Mutating a minibinder against dihydrofolate reductase

The target was dihydrofolate reductase from Mycoplasmatota, the enzyme that reduces dihydrofolate to tetrahydrofolate. The binding site spanned helices and neighboring loops, where leucines and prolines lay among polar and charged side chains, many of them basic.

Target sequence: MISIIVAISQNGVIGKGKELPWNYPEDLRYFKQVTSYHTVVMGRTTFEGIVSRLHQPLPNRHNVVVSKNPNWHYPNVTVVHDYQKFLKTPHPDEVFIIGGRNIYQEALPFAKRLYITHIHRHYEGDIYFPEVDFSQFRLIKETFCDEISFCVYERIDSN

Starting binder sequence: HLSPEERERKAEAIAFLEEKIGELNRALHANERRYEAAEARGSAAGRREMRALERVEERIRRRNGEYTTAFMLLVL

Co-folded model of the target and the binder:
Amino acid sequence: MISIIVAISQNGVIGKGKELPWNYPEDLRYFKQVTSYHTVVMGRTTFEGIVSRLHQPLPNRHNVVVSKNPNWHYPNVTVVHDYQKFLKTPHPDEVFIIGGRNIYQEALPFAKRLYITHIHRHYEGDIYFPEVDFSQFRLIKETFCDEISFCVYERIDSN
Amino acid sequence: HLSPEERERKAEAIAFLEEKIGELNRALHANERRYEAAEARGSAAGRREMRALERVEERIRRRNGEYTTAFMLLVL
Repeated sequence: MISIIVAISQNGVIGKGKELPWNYPEDLRYFKQVTSYHTVVMGRTTFEGIVSRLHQPLPNRHNVVVSKNPNWHYPNVTVVHDYQKFLKTPHPDEVFIIGGRNIYQEALPFAKRLYITHIHRHYEGDIYFPEVDFSQFRLIKETFCDEISFCVYERIDSN
Repeated sequence: HLSPEERERKAEAIAFLEEKIGELNRALHANERRYEAAEARGSAAGRREMRALERVEERIRRRNGEYTTAFMLLVL
């Protein structure tokens, strides 16, 4: 099952350059709780941002990096060169798409669940989350925590 | 594998970092409100205050980024 996890500001921002414009420890804790012991899938830029801060891949997760560069590698990281093929492959375990914008955009048609942290503040940024048709999803869980909300949306099957 | 003392020190560090990040977030939000009020006045004095508040914002964001990086190293 393909899932997306993302934090989005009130004005749709998901990043500013290589960084987040906000600092919510609650969201970092939630991210760890939801994604630990699962597969996480990201673009090269997102991966490099994580390693620059942690000096390692995300611990206790199977890290998958999407890259068209056939020579790109990193110890204990799976590289995917054909992202569309990966997305179309059946995934019996839950796989989390963790960014950036292009990686989210390609995954959206395949996503069964959206784990969206709604940040109820305006933030300046230059990277925006792709447009989502929320009529295709049902809100299945919502948790309020001060100025942020943790929401889980599930795709409505048209069978 | 962490000893009981090591787990306690880690928990104390995480709580400290959360407190500091929260303080800096509140300071950032207070600074933003002052910036908006200065902007609304539309005066030369207001524009001088806006420039000063921009420098304050930069300092808060830099410090909060440092605490957040330390938090990520302990938690993620």

The 76-residue binder met this site mainly through two helices. Each mutant was made from the running best, initially the starting design, and compared with it. All structures and binding effects described here were computed, and none has been tested by experiment.

Mutant 1 was H29A+V56E+G65R. The binder's H29, in helix 1, had hydrogen-bonded to and packed against target R121. In helix 2, V56 had no lasting target contact and G65 only grazed target R53. Together the mutations were predicted to be harmless, and the running best was unchanged. A29 scarcely reached R121, and E56 stayed out of contact. R65 formed a salt bridge with target E19 and lay against R53, despite their shared positive charge. Gains and losses may have canceled.

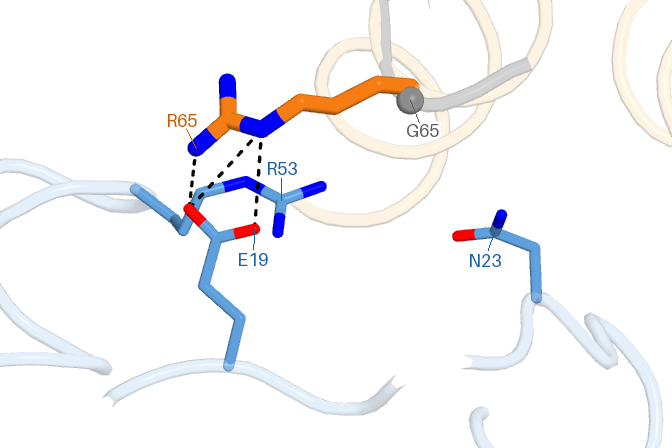
G65R with target E19, N23 and R53, showing the old side chain in gray, the new one in orange and target residues in blue. In every panel, a dashed line is a polar contact in that particular model; some don't hold up in repeat predictions, and the text doesn't count them.

Mutant 2 was L76R, at the binder's C-terminus. The leucine had rested on target L28 and L54, while its backbone hydrogen-bonded to target R61. Predicted affinity decreased sharply, and the mutant was set aside. No reliable bound arrangement emerged, so the arginine's contacts were unknown. A positive charge was probably a poor match for a hydrophobic patch bordered by basic residues.

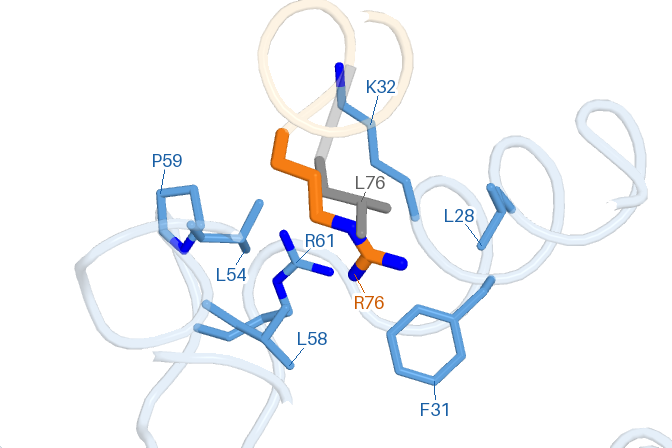
L76R with target L28, F31, K32, L54, L58, P59 and R61.

Mutant 3 was H29A alone, replacing the histidine that bonded to and packed against target R121. It was predicted to be very harmful and was not kept. The alanine hardly touched R121, presumably being too short, and it offered no side-chain hydrogen bond. In hindsight, the other mutations in mutant 1 had apparently made up for this loss. G65R was the likelier source, since it made new contacts, but it was never tried alone.

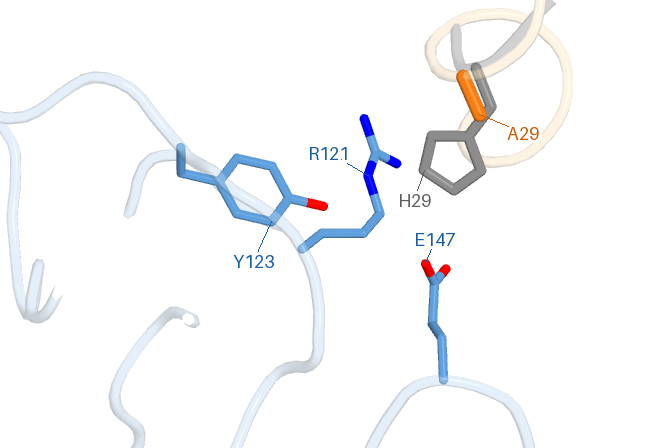
H29A with target R121, Y123 and E147.

Mutant 4 was L73V, near the end of helix 2, where the leucine had packed against target L54. Predicted affinity increased, and this became the running best. The valine only brushed target R53 and L54. A smaller side chain may have let its neighbors settle more comfortably, but the contacts themselves did not explain the gain.

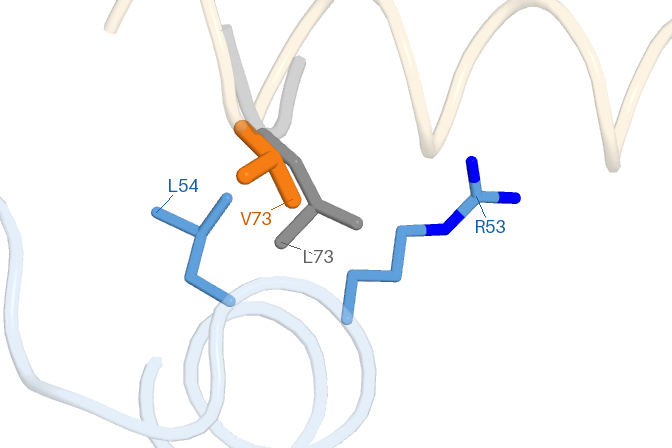
L73V with target R53 and L54.

Mutant 5 was H29R, another replacement for the histidine beside target R121. This mutation was predicted to be helpful and joined L73V in the running best. The arginine still packed against R121 and also reached target E147 to form a salt bridge. The binder's E32 regained a salt bridge to R121 that had been present in the starting design. These nearby acids probably offset the cost of bringing two positive charges together.

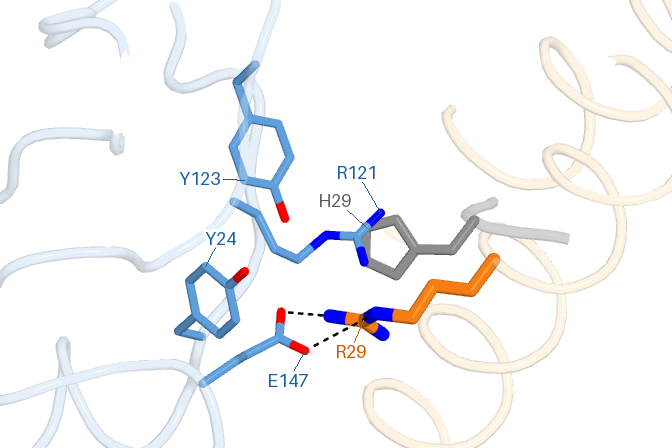
H29R with target Y24, R121, Y123 and E147.

Mutant 6 was S43T, in a binder loop where the serine had no persistent contact with the target. Predicted affinity was essentially unchanged, so the serine stayed. The threonine made no lasting contact either, and an extra methyl group away from the interface probably had little to influence.

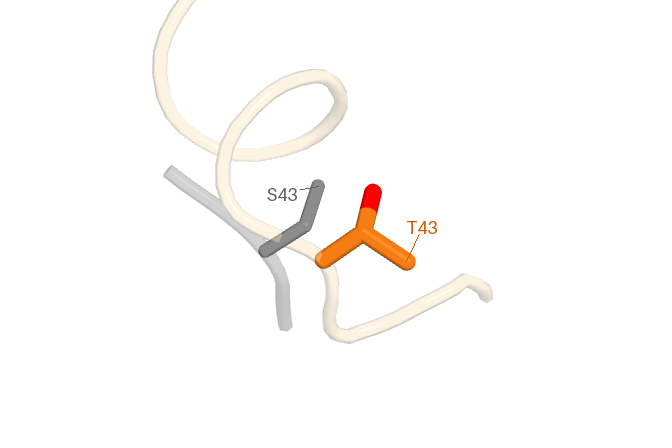
S43T, with no target residue near enough to be drawn.

Mutant 7 was R29A, replacing the binder arginine that lay against target R121 and paired with target E147. The result was a large decrease in predicted affinity, and the arginine was retained. The alanine lost the salt bridge and made only glancing contact with R121. As in mutant 3, this position seemed to need a side chain with enough reach to engage the target.

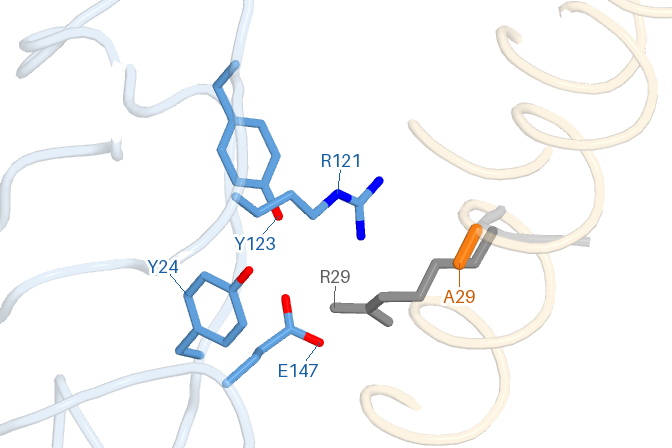
The binder's R29A with target Y24, R121, Y123 and E147.

Mutant 8 was N25Q, in helix 1, where the asparagine had hydrogen-bonded to the backbone of target N23. The change was predicted to be very harmful and was dropped. Glutamine kept that hydrogen bond, but the binder's N64 no longer packed against N23. The extra methylene may have forced a shift in a closely fitted region. Preserving a hydrogen bond did not necessarily preserve the fit around it.

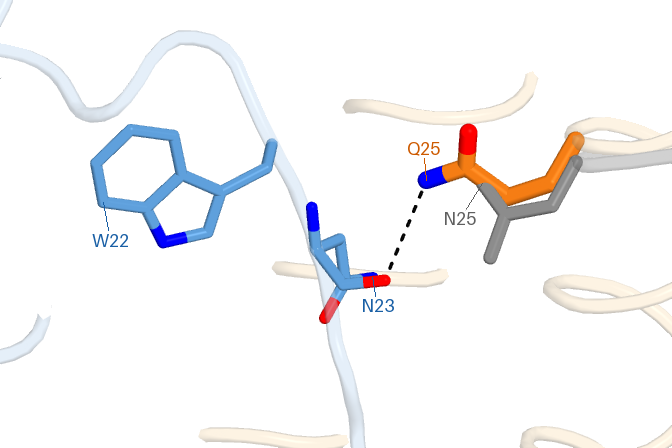
N25Q with target W22 and N23.

Mutant 9 was E32V+T69Q+F71V. The binder's E32 had formed a salt bridge with target R121. In helix 2, T69 had hydrogen-bonded to and leaned on target R53, and F71 had covered target P25, L28 and R29. Predicted affinity fell steeply, leaving the running best in place. The complex could not be modeled with confidence. Removing a charge, lengthening a polar side chain and shrinking a hydrophobic one could each have contributed, and their effects could not be separated.

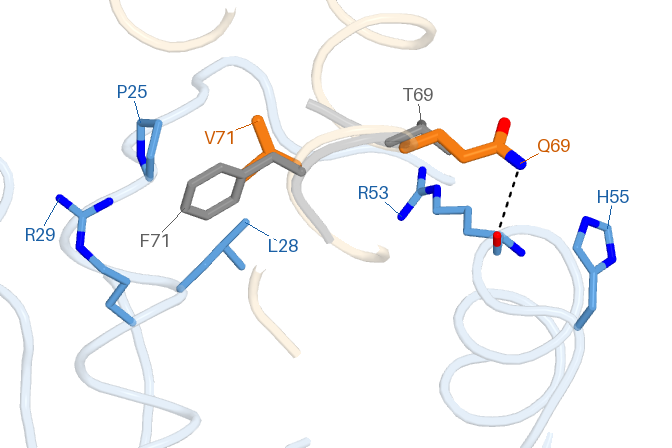
F71V and T69Q with target P25, L28, R29, R53 and H55.

Mutant 10 was F71E, changing only the ring that sat on target P25, L28 and R29. It was predicted to be strongly harmful and was not carried forward. The glutamate still touched P25 and L28, but lost contact with target R29 rather than pairing with it. Elsewhere, binder V75 gained packing on target L28 and binder L76 on target F31, while N64 lost its packing on target N23. Those additions evidently could not make up for putting a charge where a broad nonpolar face had been.

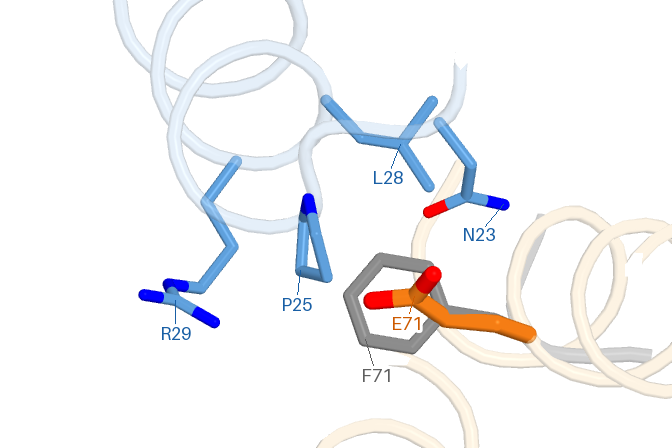
F71E with target N23, P25, L28 and R29.

Mutant 11 was E54R+G65N+L76F. In helix 2, E54 had no stable target contact, and G65 had just skimmed target N23 and R53. L76 had packed against target L28, L54 and L58, with a backbone hydrogen bond to target R61. Predicted affinity increased, and all three mutations entered the running best. R54 remained out of contact. N65 hydrogen-bonded to target E19 and N23 and made a hydrogen bond involving backbone with R53. F76 kept the bond to R61 and, leaving L54, spread across target L28, F31, K32, L58 and P59. Both the polar network and the wider packing were plausible contributors, but neither was isolated.

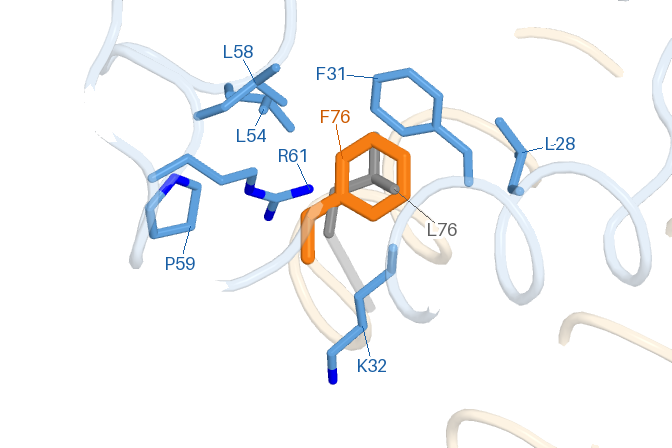
L76F with target L28, F31, K32, L54, L58, P59 and R61.

Mutant 12 was F76K, replacing the binder's terminal ring on target L28, F31, K32, L58 and P59. It was predicted to be harmful, so the phenylalanine stayed. The lysine preserved the backbone bond to target R61 but lay along target L54, Q56 and P59, away from L28 and F31. Like the arginine in mutant 2, it probably suited the hydrophobic patch poorly.

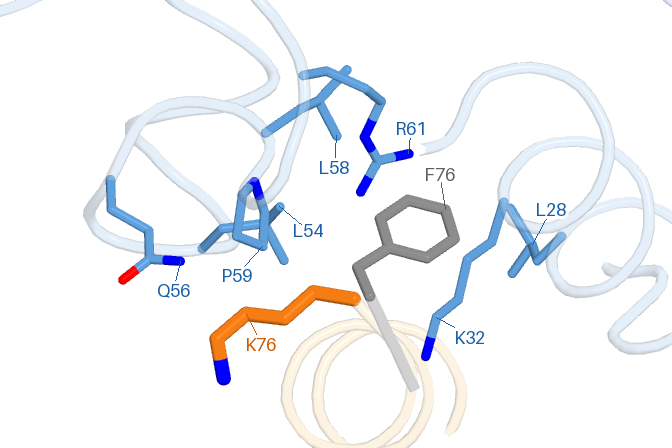
F76K with target L28, K32, L54, Q56, L58, P59 and R61.

Mutant 13 was F76P, at the same residue that covered the patch around target L28 and F31 and bonded to target R61. A large drop in predicted affinity followed, and the running best stood. The modeling gave no dependable placement for this binder. Although nonpolar, proline was likely too compact to cover the patch, and its constrained backbone may have misplaced the chain end.

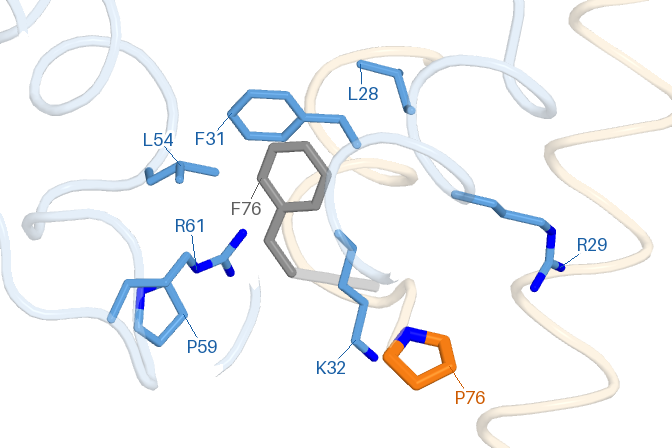
F76P, overlaid on the earlier design's pose, with target L28, R29, F31, K32, L54, P59 and R61.

Mutant 14 was N64S, in helix 2, where the asparagine had packed against target N23. The swap was predicted to be harmless but brought no clear advantage, so it was not adopted. The serine hydrogen-bonded to N23 instead, apparently trading one interaction for another of similar worth.

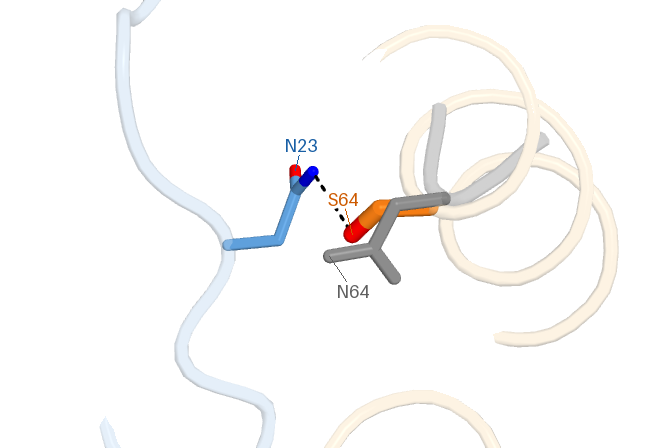
N64S with target N23.

Mutant 15 was R29M+E32D+F76M. The binder's R29 had packed against target R121 and paired with target E147, E32 had paired with R121, and F76 had spanned target L28, F31, K32, L58 and P59. Predicted affinity decreased, and none of the mutations was kept. M29 still touched R121 but could not form the salt bridge, and the shorter D32 lost regular contact with the target. M76 kept the bond to target R61 but packed only against L28 and F31. Any of these losses could have mattered.

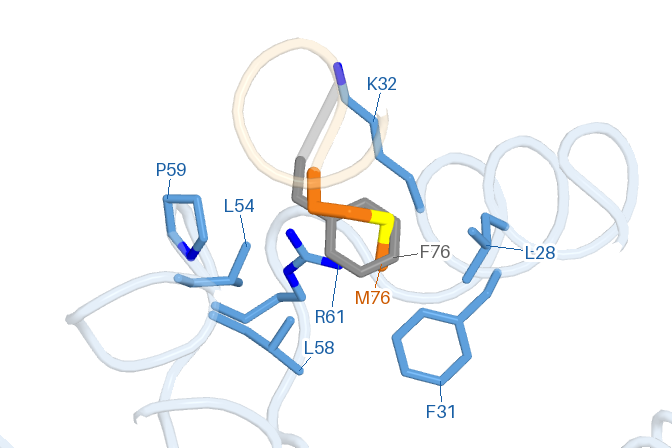
F76M with target L28, F31, K32, L54, L58, P59 and R61.

Mutant 16 was E18D+N65I+M72E. In helix 1, E18 had packed against target P25 and formed a salt bridge with target R29. In helix 2, N65 had bonded to target E19, N23 and R53, and M72 had nestled against target L28, R53 and L54. The combination was predicted to be very harmful and was discarded. D18 kept its salt bridge but left P25, and I65 merely grazed E19. E72 still touched L28 and paired with R53 but left L54, while binder T69 lost its hydrogen bond to R53. The new salt bridge apparently did not repay the lost packing and hydrogen bonds, though no single mutation could be blamed.

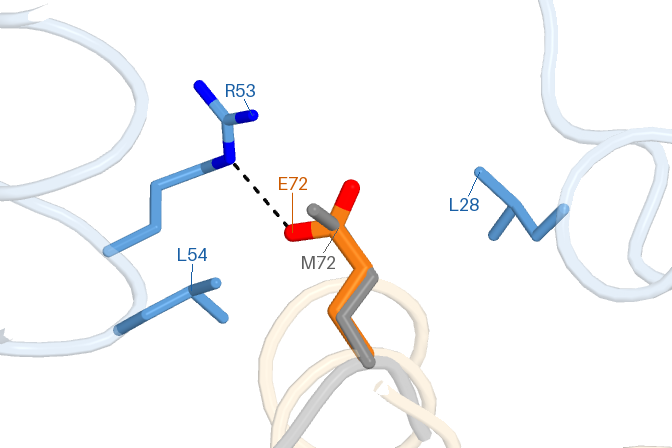
M72E with target L28, R53 and L54.

The overall best was mutant 11, which differed from the start by H29R+E54R+G65N+L73V+L76F. Its predicted affinity was far higher than the starting design's, and its interface was modeled with confidence.

Final binder sequence: HLSPEERERKAEAIAFLEEKIGELNRALRANERRYEAAEARGSAAGRREMRALRRVEERIRRRNNEYTTAFMVLVF

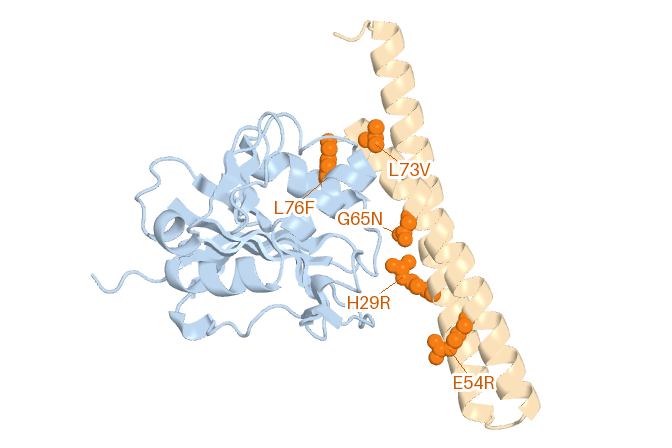
The whole final complex, with the target in pale blue, the binder in pale orange and side chains that differ from the start as orange spheres.

The predictions favored large hydrophobic side chains around target L28: phenylalanine at binder position 71, reaching target P25, and at 76, reaching target F31 and P59. M72 lay on the same patch but was never mutated alone. Glutamate at 71 and lysine, arginine or proline at 76 were disfavored, while at 73 valine was preferred to leucine.

Around target N23, the predictions favored short polar side chains. Binder position 25 did much better with asparagine than glutamine, and 64 accepted asparagine or serine. N65 added hydrogen bonds, though its benefit was seen only in combination. Binder I21, R61, T68 and V75 also contacted the target but went untested.

At the charged edges, the favored design had long side chains able to reach their partners. Arginine at binder position 29 paired with target E147, and alanine there was costly. Binder E18 and E32 paired with target R29 and R121, respectively, although the evidence against shortening them came only from combined mutations. Overall, the predictions favored keeping charges at these edges and off the hydrophobic patch.